The starting design is a 93-residue helical minibinder aimed at an acylphosphatase from Gammaproteobacteria. It presents its second and third helices, and the loop joining them, to the enzyme. All the structures and binding outcomes described here come from computation, and none has been measured.

Target sequence: MDEKLNSSNKPIIVRRFIVSGKVQGVFFRTSTREQALSRNLSGYAKNLHSGQVEVLAQGDPELIEELFQWLHLGPKLARVDSVIEVGAGCELELEGFKIF

Starting binder sequence: NNEEEEAKLLKLIFEELAEILMEELDEIEKEKEYEDENFKEFAEIIKELKSIARIYRELPEDEINESILEDMRYVLKEGIREVKELYKEKLNQ

This is the structural model for those sequences.
């Protein structure tokens, strides 16, 4: 058996974050999608009724960490006050990066 | 269909708005000499709106759904509101 065939050996994990601040109505979900897709991450960005944004990202652990760091900055229109990681729950098959 | 027509309209509005605002920004920068903190915030918002317009222009039509359309509408409305509020503050000084 070789480990290089078809690239199917890439580690895939799921992480979930709650982003607080002025993060709704400021292009945050779409910017997050662009950042995630550029890193081949799947998942979603969802507006919560609390005014926070929930971000779930699935993919390469290192690239999810890069997204996590970016989430602390956000797009220029946003003001990010905090990003906390919460439990991801069950691992899911996710295609693309959606906005809710 | 109506979603495709609205997406085309919103993309056009974002493009035209971004161009107009960038031209205004360039003229204001020539006059203001760079040190006004309210002007810096104004400039950053306009540059962000230009980046947003580019990203929406580049979205494939088959990836634009109602959720994305709602985001585009909301961003346009809030972006215009932010620009108007900062410009109003400048005029009242």
């Amino acid at each position: 058996m070789d480990e290089k065939l078809n690239s199917s050996n890439k580690p895939i994990i799921v992480r979930r974050f709650i982003v607080s601040g002025k993060v709704q109505g400021v292009f945050f979900r779409t910017s997050t999608r662009e950042q995630a897709l550029s890193r081949n991450l799947s998942g979603y960005a969802k507006n919560l009724h609390s005014g926070q944004v929930e971000v779930l990202a699935q993919g390469d652990p290192e690239l999810i960490e890069e997204l996590f760091q970016w989430l602390h900055l956000g797009p220029k229109l946003a003001r990010v006050d905090s990003v906390i990681e919460v439990g991801a729950g069950c691992e899911l098959e996710l295609e693309g990066f959606k906005i809710f | 269909n109506n979603e495709e027509e609205e997406a085309k309209l919103l993309k056009l509005i974002f493009e035209e708005l971004a161009e107009i605002l960038m031209e205004e920004l360039d003229e204001i920068e020539k006059e203001k000499e760079y040190e006004d903190e309210n002007f810096k915030e104004f400039a950053e918002i306009i540059k962000e709106l230009k980046s947003i317009a580019r990203i929406y222009r580049e979205l494939p039509e088959d990836e634009i759904n109602e959720s994305i359309l709602e985001d585009m509408r909301y961003v346009l409305k809030e972006g215009i509101r932010e620009v108007k509020e900062l410009y109003k503050e400048k005029l009242n000084q």

Binder Ile52, Ile55 and Tyr56 from helix 2 and Val75 from helix 3 gather around Phe27, a loop residue of the target. Binder Glu63 and Asp71 form salt bridges with target Arg33 and Arg29, respectively. On one flank, binder Glu48 hydrogen-bonds to the backbone of target Lys76; on another, binder Ile68 rests against target Ile99. Every swap below is made in the binder, on the running best of the moment.

## Mutant 1: positions 38 and 75

With Asn38→Lys/Val75→Ile, predicted affinity rises. Position 38, in helix 2, has no lasting contact with the target before or after. Ile75 lies against target Phe27 as the valine did, and binder Asn65 gains a hydrogen bond to the backbone of target Ile99. Neither swap can be credited alone, and both go forward in the new running best.

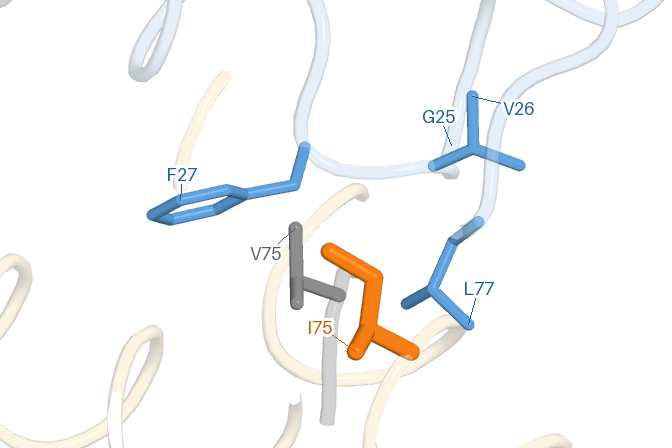
Val75→Ile beside target Gly25, Val26, Phe27 and Leu77, with the old side chain gray, the new one orange and target residues blue. Here and below, any dashes link polar atoms that lie close in one sampled model; only those that persist from model to model count as bonds in the text.

## Mutant 2: position 75

Ile75→His is predicted to be severely damaging. The isoleucine offered target Phe27 a plain hydrocarbon surface, and with histidine the binder can no longer be placed reliably. A rigid, polar ring probably fits poorly so close to this target loop. Ile75 stays.

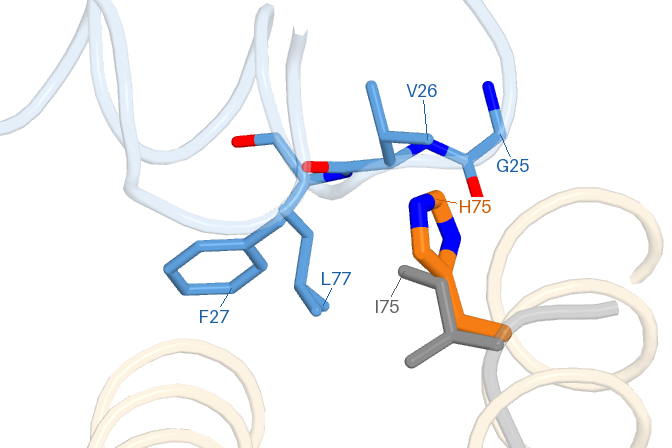
Ile75→His, overlaid on the earlier pose, with target Gly25, Val26, Phe27 and Leu77.

## Mutant 3: positions 65 and 74

Predicted affinity falls with Asn65→Asp/Tyr74→Asp. Binder Asn65 was hydrogen-bonded to the backbone of target Ile99, and Tyr74 lay against target Gly25. Aspartate lacks asparagine's ability to donate a hydrogen bond, which could matter, but the mutant's pose is uncertain and either swap may be responsible. Neither is kept.

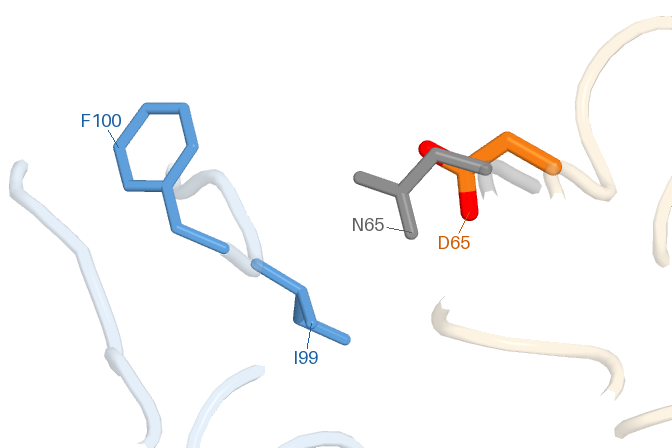
Asn65→Asp near target Ile99 and Phe100.

## Mutant 4: positions 65 and 71

For Asn65→Met/Asp71→Lys, predicted affinity is far lower, and no dependable pose emerges. Methionine cannot reproduce the side-chain hydrogen bonding of binder Asn65, while lysine puts a positive charge where Asp71 paired with target Arg29. Charge repulsion is a plausible contributor, though not separable from the other change. The running best stands.

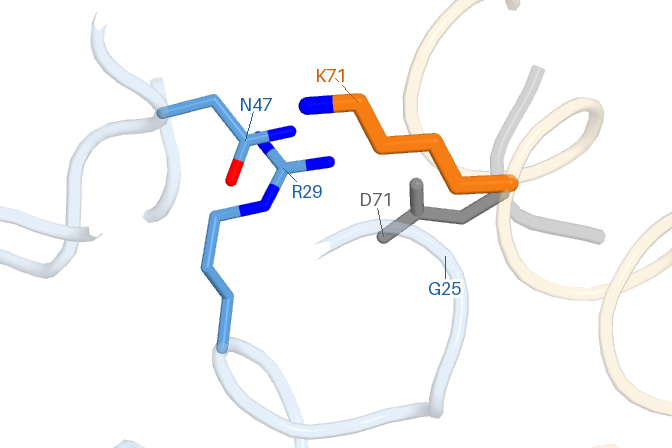
Asp71→Lys, superimposed on the earlier pose, with target Gly25, Arg29 and Asn47.

## Mutant 5: positions 48, 56 and 71

Glu48→Tyr/Tyr56→Met/Asp71→Glu is predicted to be very damaging. It disturbs several regions at once: binder Glu48 against target Lys76 and Leu77, Tyr56 against target Phe27, and the Asp71 salt bridge to target Arg29. With no trustworthy model of the new complex, I cannot apportion the loss, and the mutant is dropped.

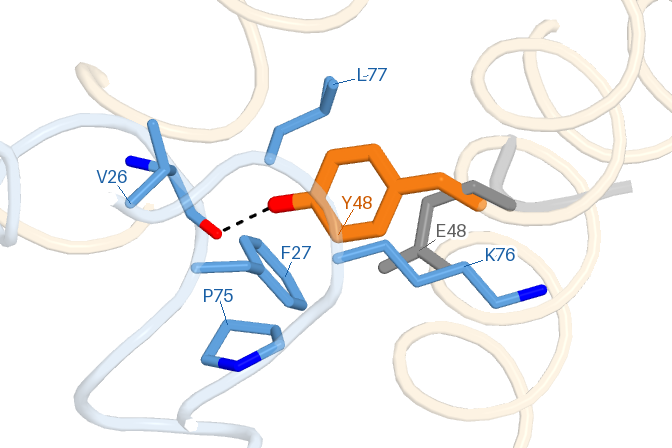
Glu48→Tyr among target Val26, Phe27, Pro75, Lys76 and Leu77.

## Mutant 6: position 54

Arg54→Asn lowers predicted affinity. In the running best, this helix 2 arginine forms a salt bridge with target Glu34. Asparagine is shorter and neutral, so loss of that pairing is the natural explanation, although the mutant's placement is too uncertain to confirm it. Arg54 is retained.

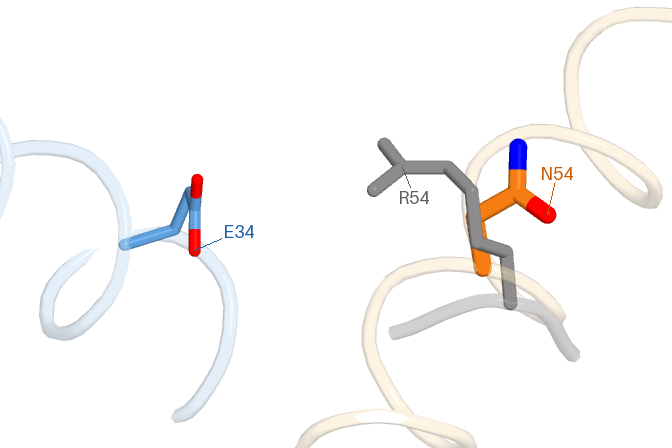
Arg54→Asn opposite target Glu34.

## Mutant 7: positions 55, 63 and 71

Predicted affinity falls steeply with Ile55→Leu/Glu63→Asp/Asp71→Glu, conservative as each swap looks. Binder Ile55 touched target Phe27 and Glu34, Glu63 paired with target Arg33 and Lys98, and Asp71 with target Arg29. The charges are preserved, so altered reach or shape may be the trouble, but there is no reliable pose to inspect. None is carried forward.

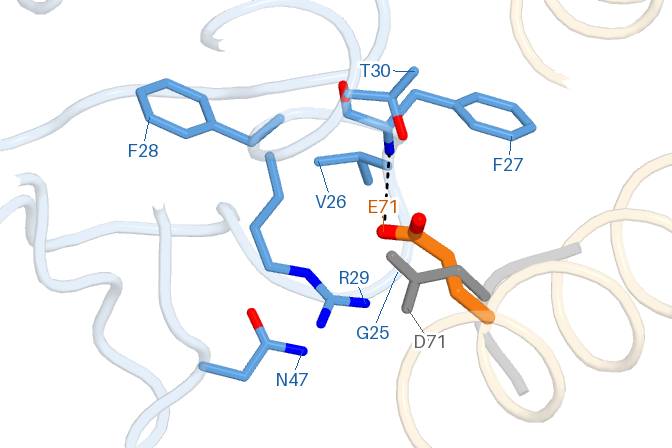
Asp71→Glu beside the target stretch from Gly25 to Thr30, and target Asn47.

## Mutant 8: position 75

With Ile75→Gly, predicted affinity rises sharply. Where isoleucine pressed on target Phe27, glycine only grazes target Gly25, Phe27 and Leu77, and the binder shifts. Binder Phe14, from helix 1, now reaches target Phe27, while Glu48 meets target Pro75 and hydrogen-bonds to the backbone of target Lys76. In exchange, binder Ile55 leaves target Phe27, Leu59 loosens from target Arg33, and Ser67 loses a hydrogen bond to target Arg29.

Glycine usually costs a helix some stability, but here the vacated space seems to allow a better seating that valine, isoleucine and histidine would all obstruct. This becomes the running best.

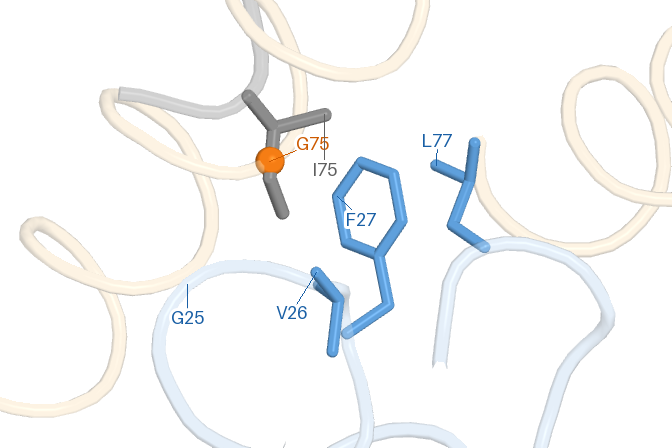
Ile75→Gly next to target Gly25, Val26, Phe27 and Leu77.

## Mutant 9: positions 48 and 67

Glu48→Gly/Ser67→Trp gives a much lower predicted affinity. Gly48 keeps only a faint contact with target Lys76, losing the backbone hydrogen bond and the contact with target Pro75. Trp67 still lies on target Ile99 and Phe100, but the bond from Ser67's backbone to target Arg29 is gone, as is that from binder Asn65 to target Ile99. Binder Asp71 newly touches target Phe27, which apparently cannot make up for these polar losses. Both swaps are discarded.

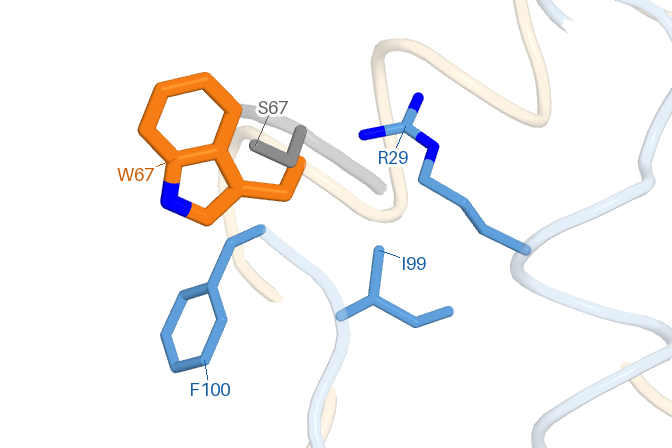
Ser67→Trp with target Arg29, Ile99 and Phe100.

## Mutant 10: positions 48, 63 and 70

Glu48→Arg/Glu63→Asp/Glu70→Ala is predicted to be strongly damaging, and leaves the pose unresolved. Arginine brings a positive charge toward target Lys76, aspartate shortens the binder's reach to target Arg33, and alanine removes an acid that only brushed target Arg29. Each plausibly weakens the match to a basic surface. The running best is unchanged.

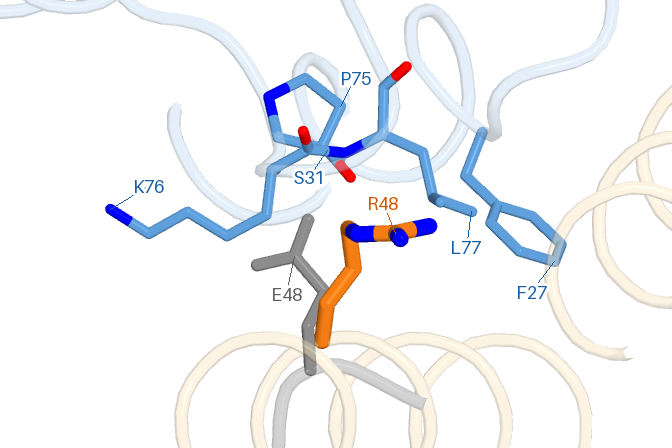
Glu48→Arg, laid over the earlier pose, with target Phe27, Ser31, Pro75, Lys76 and Leu77.

## Mutant 11: positions 48, 55 and 78

Predicted affinity is far lower for Glu48→Met/Ile55→Asn/Glu78→Trp. The swaps remove the carboxylate that bonded to the backbone of target Lys76, the hydrocarbon resting on target Glu34, and a salt bridge from helix 3 to target Lys22. Hydrophobic bulk seems a poor substitute for these acids, though no credible pose shows which loss matters most. The mutant is set aside.

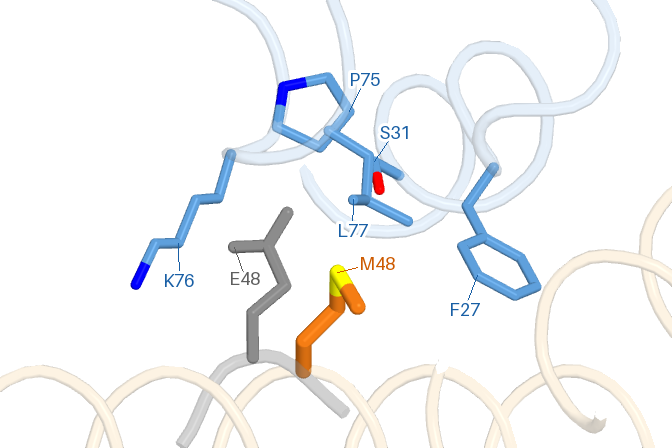
Glu48→Met near target Phe27, Ser31, Pro75, Lys76 and Leu77.

## Mutant 12: positions 17 and 52

Leu17→Ala/Ile52→Leu is predicted to be advantageous. Position 17, in helix 1, makes no persistent target contact in either form. Leu52 sits against target Phe27 as isoleucine did, and binder Tyr74 eases away from target Gly25. The contacts do not explain the gain; leucine's greater liking for helices, or repacking within the binder, might. Both swaps enter the running best.

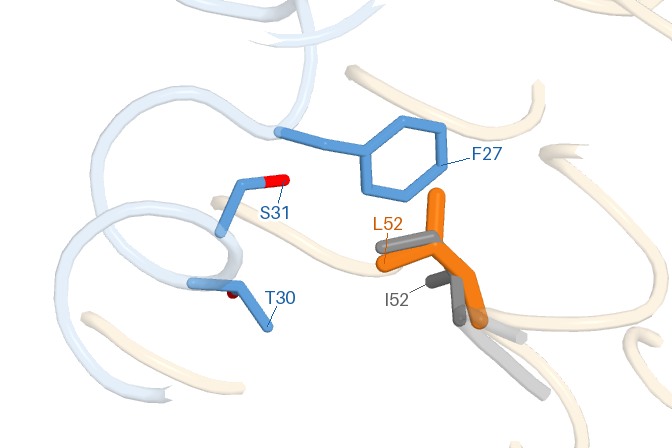
Ile52→Leu beside target Phe27, Thr30 and Ser31.

## Mutant 13: position 63

With Glu63→Leu alone, predicted affinity falls dramatically and the binder has no well-defined placement. This loop glutamate formed salt bridges with target Arg33 and Lys98, which leucine cannot do. The result suggests that the acid is a real anchor, and it stays.

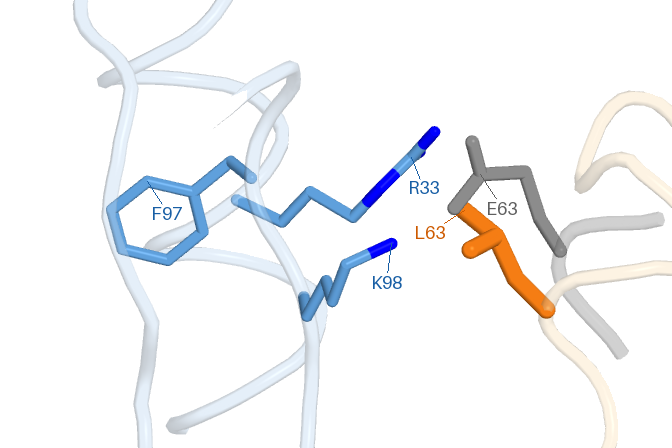
Glu63→Leu facing target Arg33, Phe97 and Lys98.

## Mutant 14: positions 45 and 68

Predicted affinity is lower for Ile45→Leu/Ile68→Tyr. Leu45 keeps the contact with target Leu77. Tyr68 still touches target Ile99 and also leans on target Arg33, hydrogen-bonding to it. Binder Asp71 gains a bond to the backbone of target Phe27, and Glu78 reaches target Leu77. These additions do not account for the decline, a reminder that more contact need not mean a better fit. Neither swap is adopted.

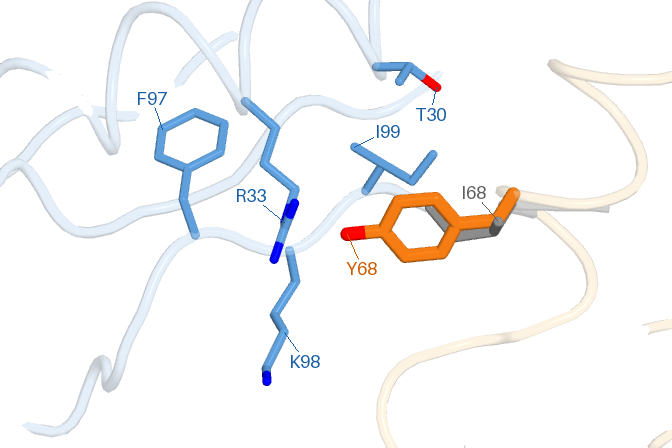
Ile68→Tyr among target Thr30, Arg33, Phe97, Lys98 and Ile99.

## Mutant 15: positions 59, 71 and 74

Leu59→Met/Asp71→Glu/Tyr74→Asp raises predicted affinity. Met59 settles against target Arg33, which leucine only skimmed. Glu71 retains aspartate's interactions with target Arg29 and Thr30, and adds contact with target Phe27 and hydrogen bonds to the backbone of target Phe28 and Arg29. Position 74 remains marginal to target Gly25.

The longer acid appears to reach a run of backbone amides well suited to an anion, though the credit belongs to the set. Glu71 and Asp74 fared poorly earlier, with different partners and before Gly75 shifted the pose. All three swaps join the running best.

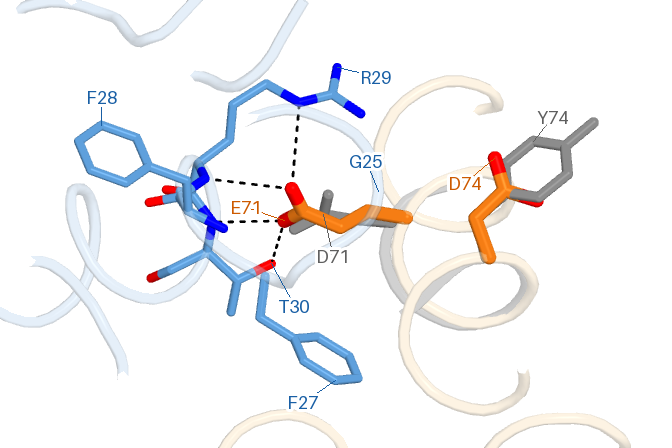
Asp71→Glu and Tyr74→Asp with target Gly25, Phe27, Phe28, Arg29 and Thr30.

## Mutant 16: positions 44 and 68

Glu44→Asp/Ile68→Val is predicted to be tolerated, with essentially no change. The shorter side chains still touch target Lys76 and Ile99, respectively, although the backbone of binder Ser67 loses its bond to target Arg29. Both positions seem able to spare a carbon, but with nothing gained the running best remains.

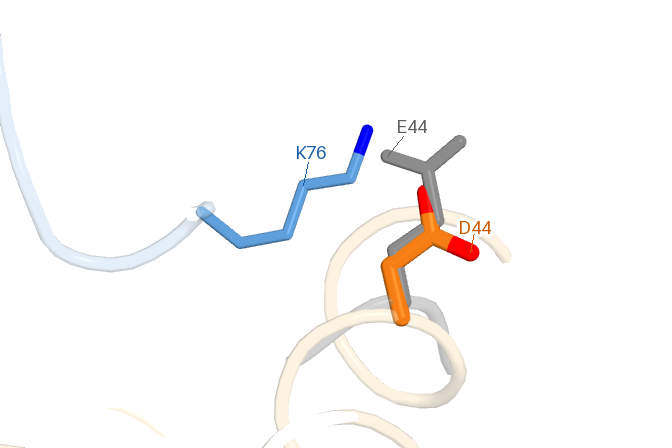
Glu44→Asp beside target Lys76.

## Mutant 17: positions 65 and 67

Predicted affinity falls a long way with Asn65→Phe/Ser67→Leu. Binder Asn65 bonded to the backbone of target Ile99, while Ser67 nestled against target Ile99 and Phe100 with its own backbone bonded to target Arg29. Larger, nonpolar residues may crowd this corner, although the new pose is too doubtful to say. Both are rejected.

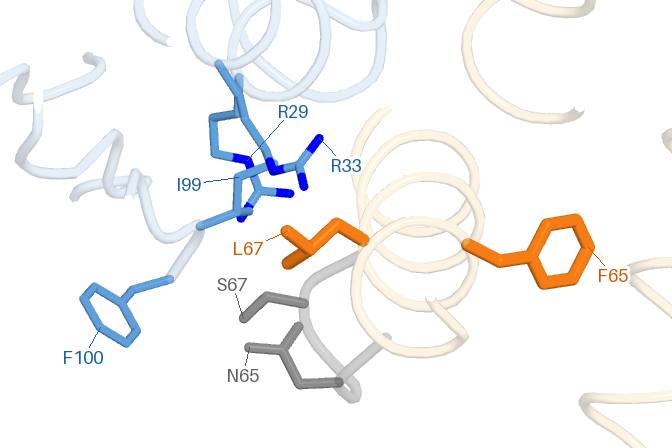
Ser67→Leu and Asn65→Phe, overlaid on the earlier pose, with target Arg29, Arg33, Ile99 and Phe100.

## Mutant 18: positions 45 and 71

Ile45→Leu/Glu71→Asp is predicted to be highly damaging. Leu45 still meets target Leu77, but binder Glu48 loses a hydrogen bond to that residue's backbone. Asp71 keeps the salt bridge to target Arg29 and the bonds to target Thr30, yet no longer bonds to the backbone of target Phe28 and Arg29. That supports a need for glutamate's length in this pose, with the caveat that Leu45 also featured in the decline of mutant 14. Ile45 and Glu71 stay.

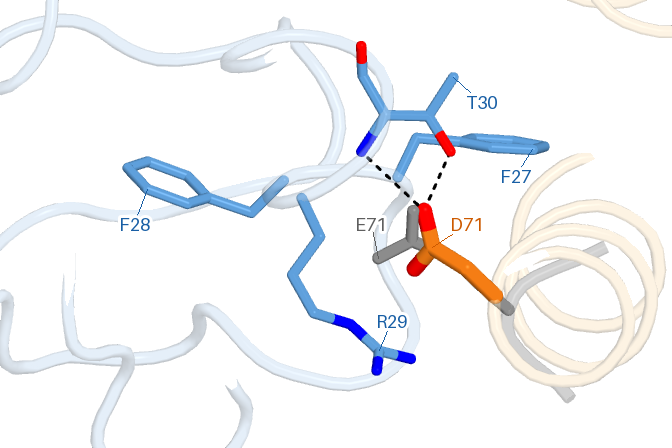
Glu71→Asp against target Phe27, Phe28, Arg29 and Thr30.

## Mutant 19: positions 66, 79 and 82

For Glu66→Leu/Gly79→Ala/Glu82→Val, all in helix 3, predicted affinity is lower. Position 66 stays clear of the target, position 79 remains at the fringe of target Leu77, and Val82 touches that leucine as glutamate did. Binder Leu52 gains contact with target Thr30, but Glu48 loses its bond to the backbone of target Leu77. That loss, or the reduced negative charge, may contribute. The swaps are not kept.

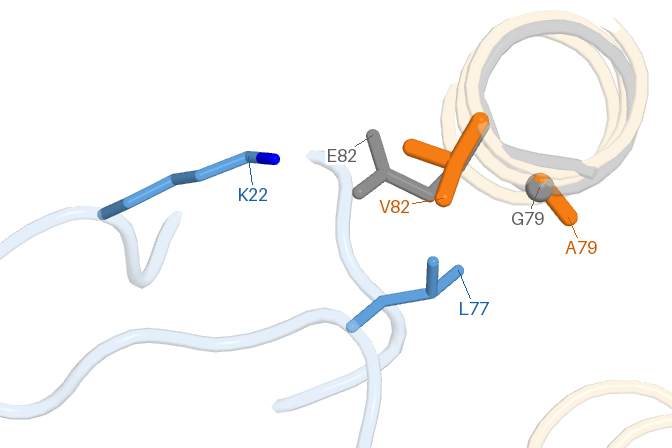
Glu82→Val and Gly79→Ala near target Lys22 and Leu77.

## The resulting design

Mutant 15 is the overall best, with a confidently modelled interface and a predicted affinity far higher than at the start. Relative to the starting binder, it carries Leu17→Ala/Asn38→Lys/Ile52→Leu/Leu59→Met/Asp71→Glu/Tyr74→Asp/Val75→Gly.

Final binder sequence: NNEEEEAKLLKLIFEEAAEILMEELDEIEKEKEYEDEKFKEFAEIIKELKSLARIYREMPEDEINESILEEMRDGLKEGIREVKELYKEKLNQ

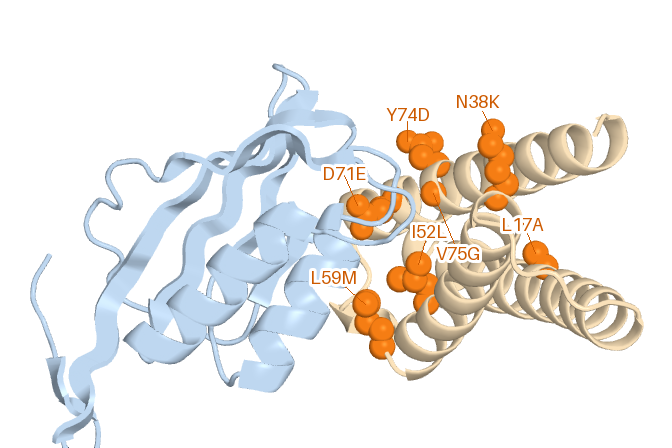
The whole final complex, with the target pale blue, the binder pale orange and the side chains that differ from the start as orange spheres.

## What this target wants

The predictions favor a hydrophobic cradle for target Phe27, made of binder Phe14, Leu49, Leu52 and Tyr56, with glycine at binder position 75 leaving room. Around it they favor well-placed acids: binder Glu63 for target Arg33, Glu71 for target Arg29 and the backbone from Phe28 to Thr30, and Glu48 for the backbone of target Lys76 and Leu77. Binder Glu70 and Glu78 add salt bridges to target Arg29 and Lys22.

At the edges, the favored residues are binder Asn65 and a small Ser67 beside target Ile99, isoleucine or valine at 68, Met59 against target Arg33 and Ile45 against target Leu77. Arg54 is worth keeping too, though its salt bridge is not a feature of the final model.

The predictions argue against bulk at binder position 75, especially histidine, and against a hydrophobic replacement for Glu63. On the weaker evidence of combined swaps, they also disfavor replacing Glu48 or Asn65, enlarging Ser67, and shortening Glu71 or reversing the charge there.